The target is a RING-type domain-containing protein from Rotaria.

Target sequence: MIVNYFRYQQEALRNAEDDRKHHLEQLIREETEYQRREYDNDLSRMLQGITSASPSFIAEYRMNGRLKANDYLMFENCPICFSNFQVNRCYSRWPCEAGHIFHFNCMLGVLRTGNKCPLCRHPVESADLPNMNFILELMLR

Starting minibinder sequence: SFERLVREKADDIKRRSDAVLEEIRKAEEAGDSEALVRAKSKYWDIGYEAVESLDYIQRVRALQ

In silico complex, binder last:
């Protein structure tokens, strides 16, 4: 009985970890495809030199980045949208030293268009290298 | 002509970016993380230049 309980508990932990890994891999594929479409269709973003956060960082953020409502935040406003944190109670914290806080969806929008904290410019992992051959092909077309 | 200048610019970007891509490959093989960061930064700088050039080229072509 006790030995079977420890085996069951250990198997359940492995299964939960496998499920989390598969979910993260799916989110990585989604963000990779999103960035490919944006890169191919929005040359003005490339002209501005804006690099989004990496697909893997955004996927991890989507999976684990939500913070629950906190009474201390009920009177503070999101620096991105200027709406109070009580509206849309999903927050997130930029991994900067100051721990700057934004609405979850506001920060997601920033991560998809750049990789730097709006308040202190702390960077997160950026997307991969630009597709140089594609750009050159368009020049010669 | 304009199109000759476009070809010359594309060739220049290709040569410089290929050289930096080799720097990246060498840094990866050596496990030299500082060299890798510097080389990737150079590659992005060339990429920004290429996008700016493409935007200008497309604007000129739209006027013709």

All structures and binding effects described here are predicted by computer, not measured in a laboratory.

What happens when the binder takes R7M, I13F, K40A and Q58E? R7 rests on target L140, I13 on L136 and M139, and K40 on L129, while Q58 grazes L43. The candidate ranks lower than the start, and the model cannot place it reliably. A bulkier ring at 13 or a shortened side chain at 40 may disturb the nonpolar packing, but the effects cannot be separated.

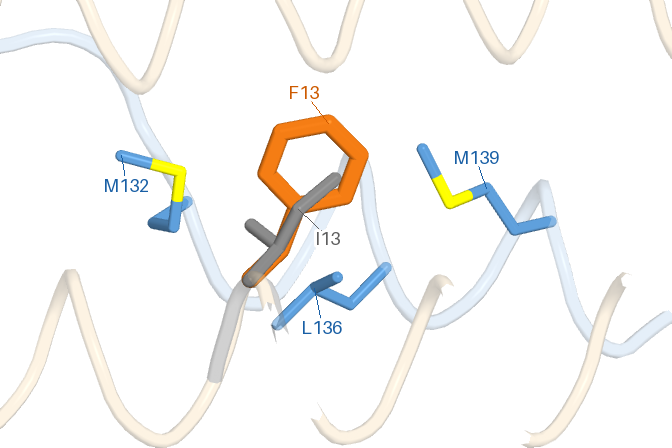
I13F overlaid on the earlier pose near target M132, L136 and M139, with the old side chain gray, the new one orange and target residues blue. Here and below, any dashes link polar atoms that lie close in one sampled model; the text counts only contacts that most of the models share.

How do I46A, A50I, E52Q and L54V fare in the binder's second helix? I46 touches target M132, A50 touches I135, and L54 meets I135, L138 and M139; E52 has no steady partner. By the model, this candidate is less likely to bind than the start. Its placement is uncertain, perhaps because redistributing bulk spoils the fit against the target's C-terminal helix.

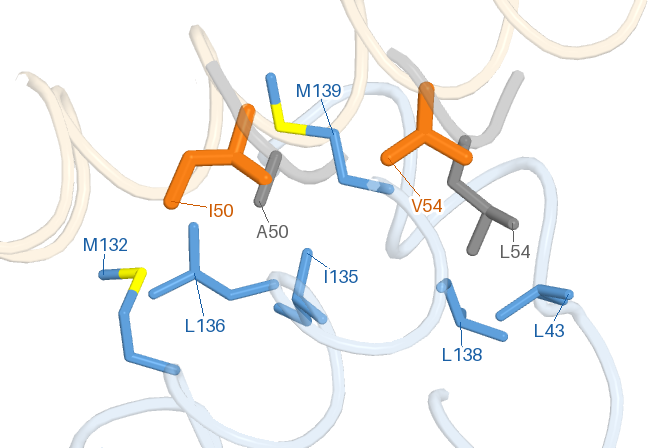
L54V and A50I near target M132, I135, L138 and M139.

What about S17Y, I46W, V51W and S53L? Binder S17 and I46 both contact target M132, V51 lies against L47 and I135, and S53 brushes M139. This candidate ranks lower than the start, with no dependable binding arrangement. Every replacement is larger, so crowding is a plausible cause.

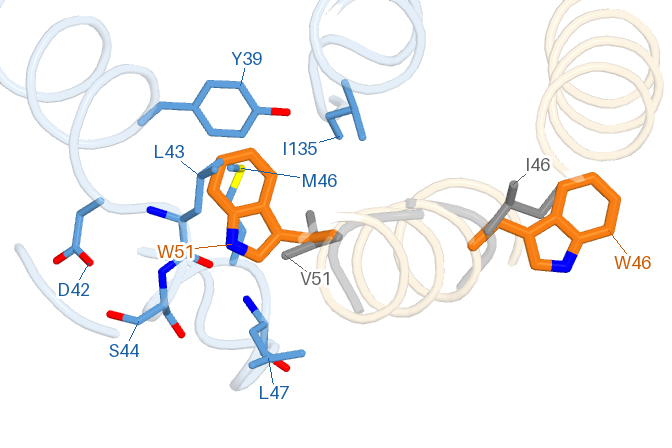
V51W and I46W overlaid on the earlier pose near target L43, L47 and I135.

Where do K14I, I24V, V51N and I57L lead? Binder K14 hydrogen-bonds to target N133 and leans on L136; I24 touches L129, V51 touches L47 and I135, and I57 touches M139. Predicted binding is weaker than at the start, and the complex is poorly defined. Isoleucine cannot make the lysine's hydrogen bond, and asparagine brings a polar group among nonpolar neighbors, so either could contribute.

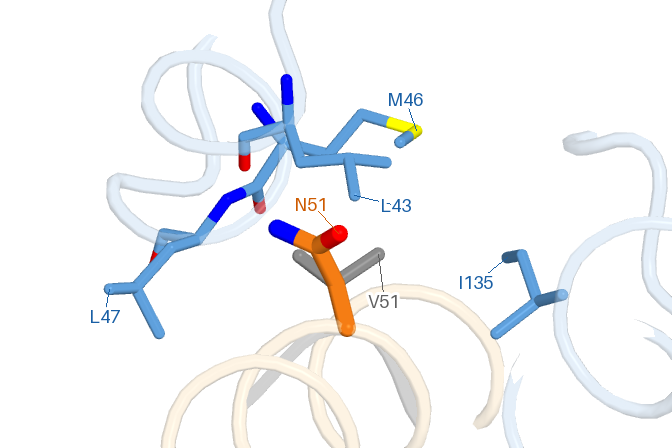
V51N overlaid on the earlier pose near target L43, M46, L47 and I135.

What follows from S17A, K40M, Y43F and R61K? Binder S17 meets target M132, K40 meets L129, Y43 covers L129, P130 and M132, and R61 hydrogen-bonds to the backbone of M139. The candidate ranks lower than the start and finds no convincing position. These fairly mild mutations all remove or alter a polar group, but no contact identifies the cause.

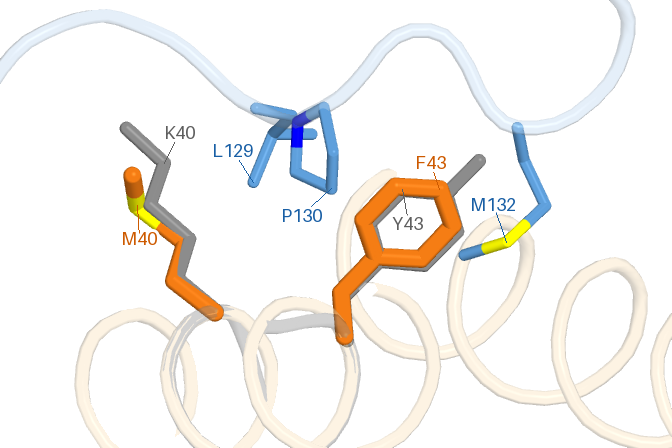
Y43F and K40M overlaid on the earlier pose near target L129, P130 and M132.

How does the binder respond to A10R, Y43N and L54S? A10 sits against target L140, Y43 against L129, P130 and M132, and L54 against I135, L138 and M139. The model finds binding less likely and cannot settle on a placement. Replacing both a ring and a leucine with small polar groups probably gives up too much nonpolar surface. The starting design remains the best so far.

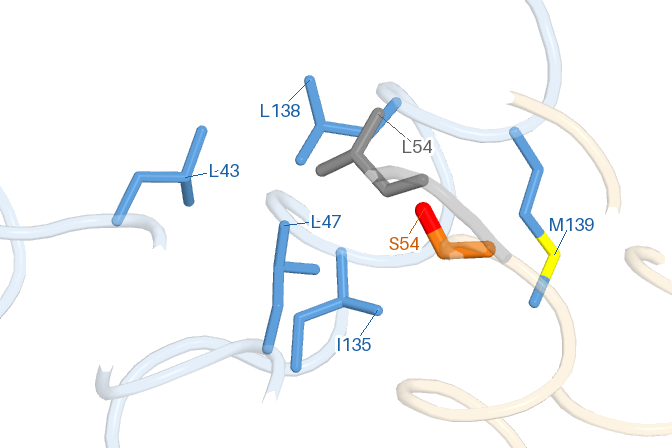
L54S near target I135, L138 and M139.

What is the effect of I24S, W44E and E52M? Binder I24 touches target L129, W44 spreads across T51, D128, L129 and P130, and E52 has no regular contact. The candidate ranks about level with the start, which is kept. S24 and M52 have no steady partners, E44 only skims L129, and Y43 leaves P130. Binder Y48 and V51 gain target L47 and L43, respectively, which may offset the losses.

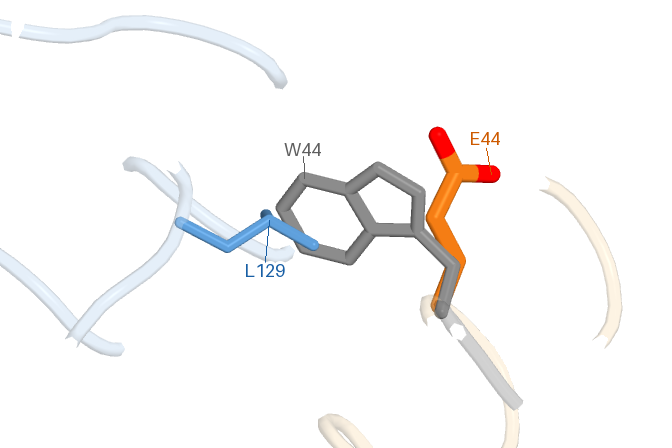
W44E near target L129, with the old binder overlaid on the new pose.

What comes of A10K, I46L and Q58R? Binder A10 contacts target L140, I46 contacts M132, and Q58 lightly touches L43. This candidate is predicted to bind more tightly and becomes the best design so far, carrying all three mutations forward. The binder shifts: K10 reaches L136 as well as L140, L46 only grazes M132, R58 brushes L138, and I13 loses M139. Lysine's long carbon chain may help cover the target leucines, though it is not tested alone.

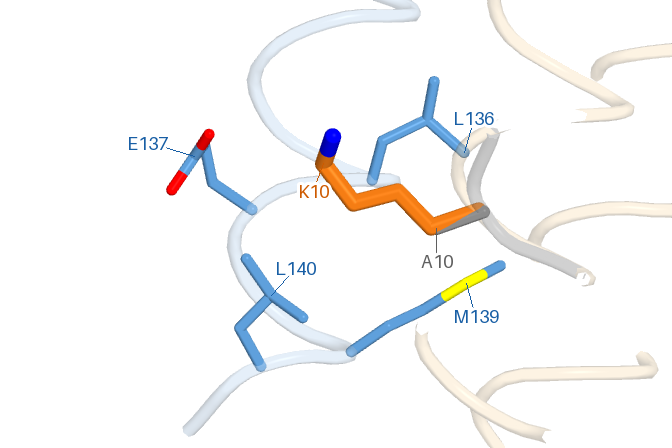
A10K near target L136, E137 and L140, with the old binder overlaid on the new pose.

How does this design handle K10D, K14E and R61L? Binder K10 lies on target L136 and L140, K14 hydrogen-bonds to N133 and touches L136, and R61 bonds to the M139 backbone. Predicted binding is much weaker than for the best design so far, with no reliable placement. Leucine cannot make the arginine's bond, and the new acidic groups may be repelled by nearby target E137.

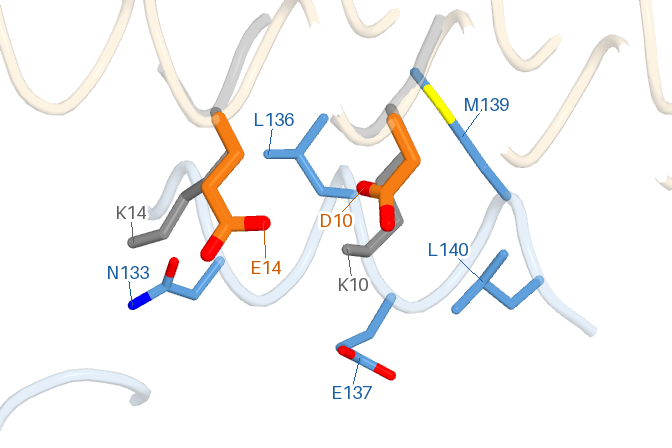
K10D and K14E overlaid on the earlier pose near target N133, L136, E137 and L140.

What do K40N, W44R and V51W do? Binder K40 now forms a salt bridge with target D128 and touches L129. W44 bonds to the D128 backbone and covers D128 through P130, while V51 meets L43, M46 and I135. The candidate ranks lower and its position is unresolved. Asparagine cannot keep the salt bridge, and tryptophan may again be too bulky at 51.

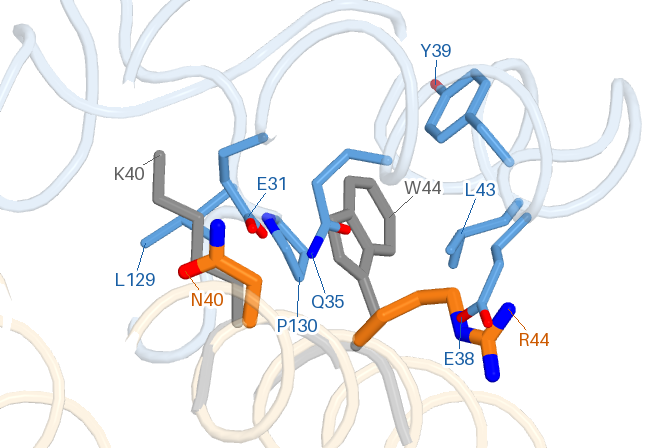
W44R and K40N overlaid on the earlier pose near target Y39, L129 and P130.

And K10R, L21F and K40Y? Binder K10 touches target L136 and L140, L21 grazes L129, and K40 pairs with D128 while resting on L129. By the model, this candidate is far less likely to bind, and no trustworthy complex emerges. Losing the charge at 40 is one possible reason, although arginine at 10 also appeared in an earlier lower-ranked candidate.

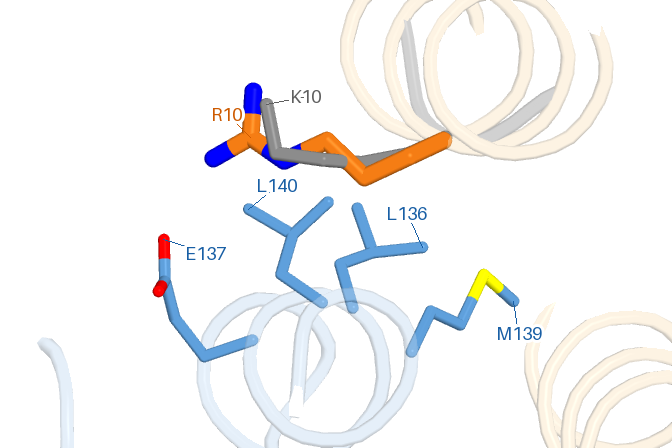
K10R overlaid on the earlier pose near target L136, E137 and L140.

How do R7V, E28R, S41K and Y56F compare? Binder R7 rests on target L140, and the other three have no steady target contact. The candidate ranks higher, so it becomes the best design so far with all four mutations. R28 forms a salt bridge with target D128, and binder D55 gains a hydrogen bond to target Y39. V7 only skims L140, while K41 and F56 have no lasting partners. Turning a negative charge positive near D128 is the likeliest benefit, though this is an inference.

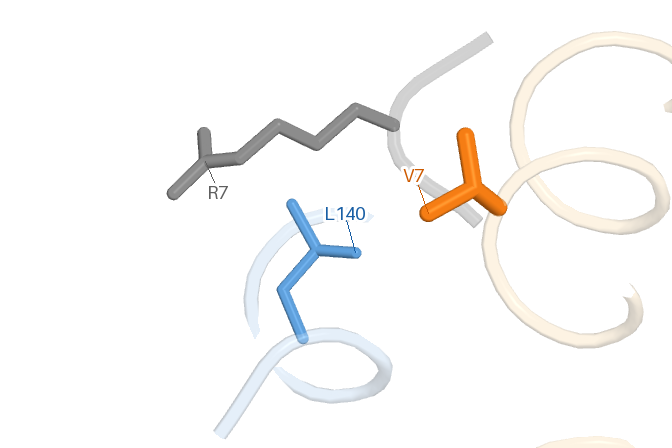
R7V beside target L140.

What happens with the alanine mutations K10A, S53A and L63A? Binder K10 covers target L136 and L140, S53 brushes M139, and L63 makes no steady contact. The candidate is predicted to bind more weakly. A10 keeps L140 but loses L136, and A53 and A63 behave like their predecessors. Farther away, binder Y48 loses target L43, and V51 loses L43 and M46. Thinner packing across the interface may explain the drop.

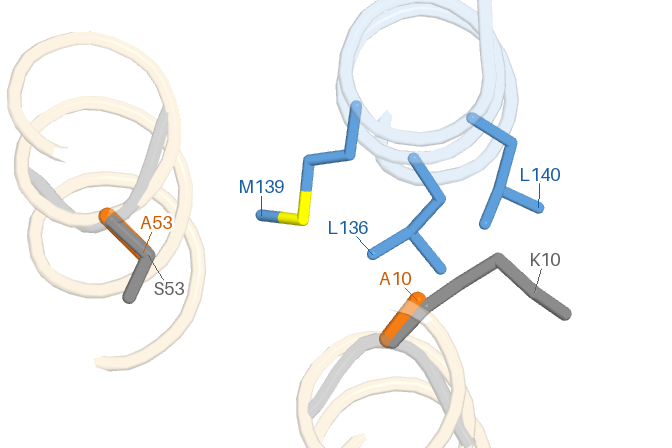
K10A and S53A near target L136, M139 and L140, with the old binder overlaid on the new pose.

Where do V7Y, W44D, A50Y and D55L leave the design? Binder V7 grazes target L140, and A50 touches I135. W44 contacts L47, Q48 and D128 through P130, with a bond to the D128 backbone; D55 bonds to Y39 and touches L43. The candidate ranks far lower, without a credible placement. Crowding at 50 and lost hydrogen bonds may both matter. An acid at 44 was tolerated earlier, so W44D alone cannot be assumed responsible.

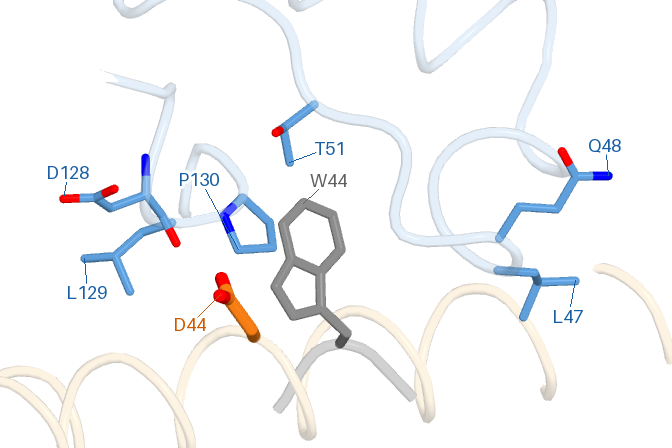
W44D near target L47, D128, L129 and P130.

What is the result of K10S, V37I and G47Y? Binder K10 lies on target L136 and L140, V37 has no steady partner, and G47 lightly touches L47, P130, M132 and I135. The model rates this candidate far more likely to bind, and all three mutations pass into the new best design so far.

The binder shifts again. Y47 nestles against target T32, P130, M132 and I135, I37 reaches L43 and L47, and S10 keeps L140. Binder I13 gains target M132, Y43 bonds to the P130 backbone, and W44 trades L47 for T32, while I24 and K40 leave L129. The new ring plausibly fills space that glycine left empty, but the mutations share the credit. A long side chain at 10 is evidently not required.

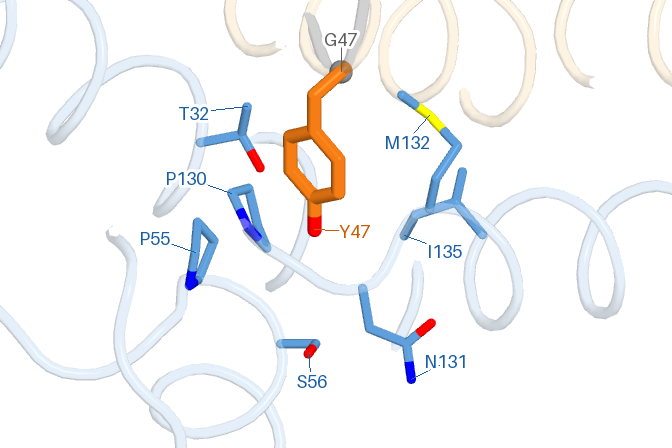
G47Y near target T32, P130, M132 and I135, with the old binder overlaid on the new pose.

How do Y43W, S53G and I57Y perform? Binder Y43 covers target L129, P130 and M132 and bonds to the P130 backbone; S53 grazes M139, and I57 rests against it. Predicted binding is about unchanged, and the mutations are not kept. Each replacement preserves its predecessor's contacts, suggesting room for different rings at 43 and a larger group at 57. Elsewhere, binder I24 and Y47 gain contacts while I37, W44 and L46 lose some.

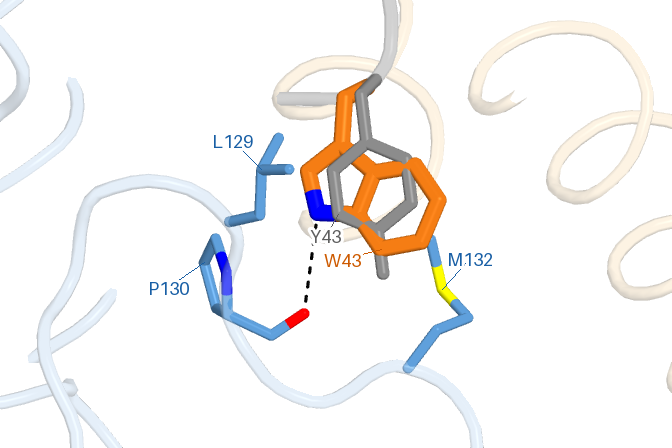
Y43W near target L129, P130 and M132.

What about K41L, L46Y, E52M and L54Q? Binder K41 touches target L43, L46 touches M132, E52 brushes R29, and L54 meets E25, I135, L138 and M139. The candidate ranks about the same, so the best design so far stands. L41 keeps L43, Y46 only skims M132, and Q54 holds E25 and L138 but loses I135 and M139. Binder Y48, D55 and R58 also shed contacts. M52 settles against target R29, which may partly compensate.

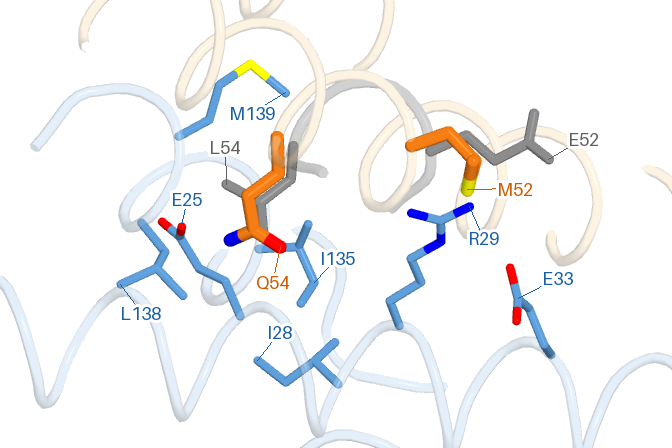
L54Q and E52M near target E25, R29, I135, L138 and M139.

What follows from R28Y, A50V, I57D and R58Q? Binder R28 pairs with target D128, A50 grazes M132, I135 and M139, and I57 rests on M139. R58 hydrogen-bonds to H22 and lies along E25 and Q26. This candidate is predicted to bind more weakly and is set aside. Y28 loses the salt bridge, D57 hardly reaches M139, and Q58 retains only H22; binder I13, I37 and W44 also lose contacts. V50 fits against I135, L136 and M139, but apparently cannot offset the lost charge pairing and packing.

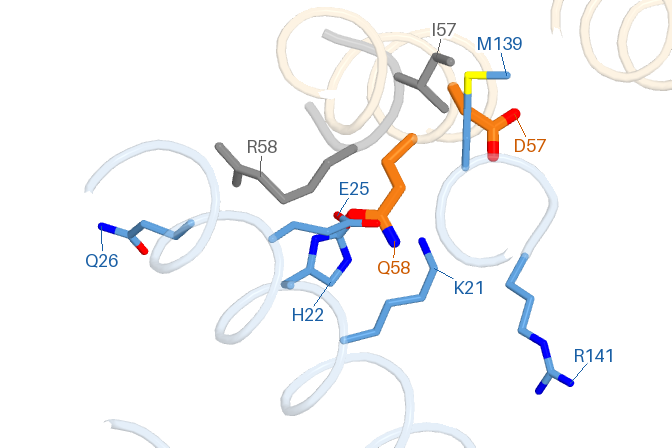
R58Q and I57D near target H22, E25, Q26 and M139.

The best design overall is the candidate that introduced K10S, V37I and G47Y. It ranks far higher than the start and has a confidently predicted interface. Relative to the start, it carries R7V, A10S, E28R, V37I, S41K, I46L, G47Y, Y56F and Q58R.

Final sequence: SFERLVVEKSDDIKRRSDAVLEEIRKAREAGDSEALIRAKKKYWDLYYEAVESLDFIRRVRALQ

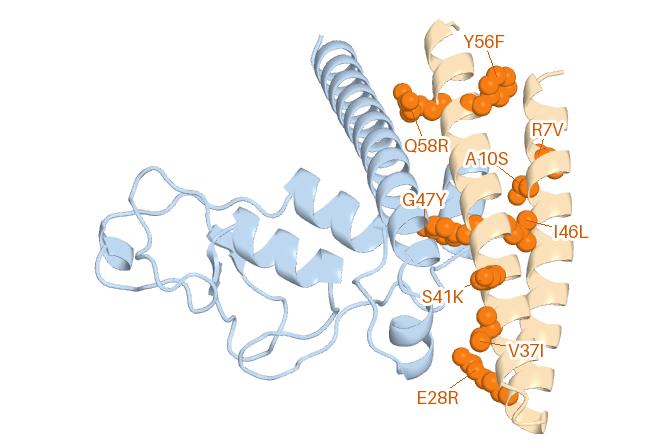
The final complex, with the target pale blue, the binder pale orange and side chains that differ from the start as orange spheres.

The predictions favor a binder that covers the target's nonpolar stretch from L129 to L140. Aromatic rings at binder positions 43, 44 and 47 gather around target P130, with Y47 also reaching T32, M132 and I135, and W44 extending to R36 and Y39. Medium-sized nonpolar residues at 13, 46, 51, 54 and 57 line the target's C-terminal helix, while I37 meets target L43 and L47. Position 10 accepts serine or lysine beside target L140, and there is some latitude at 43, 54 and 57.

Around this core, the model favors complementary polar groups. Binder R28 and K40 pair with target D128, and binder D45 and D55 pair with target R36 and R29. Binder K14, R58 and R61 hydrogen-bond to target N133, H22 and the M139 backbone, respectively.

The predictions argue against removing the positive charges at binder 28 and 40, putting tryptophan or asparagine at 51, shrinking 54 to valine or serine, placing arginine at 10, or introducing acids at 10, 14 and 57. Since every candidate combines several mutations, these are cautions drawn from combinations, not established effects of single residues.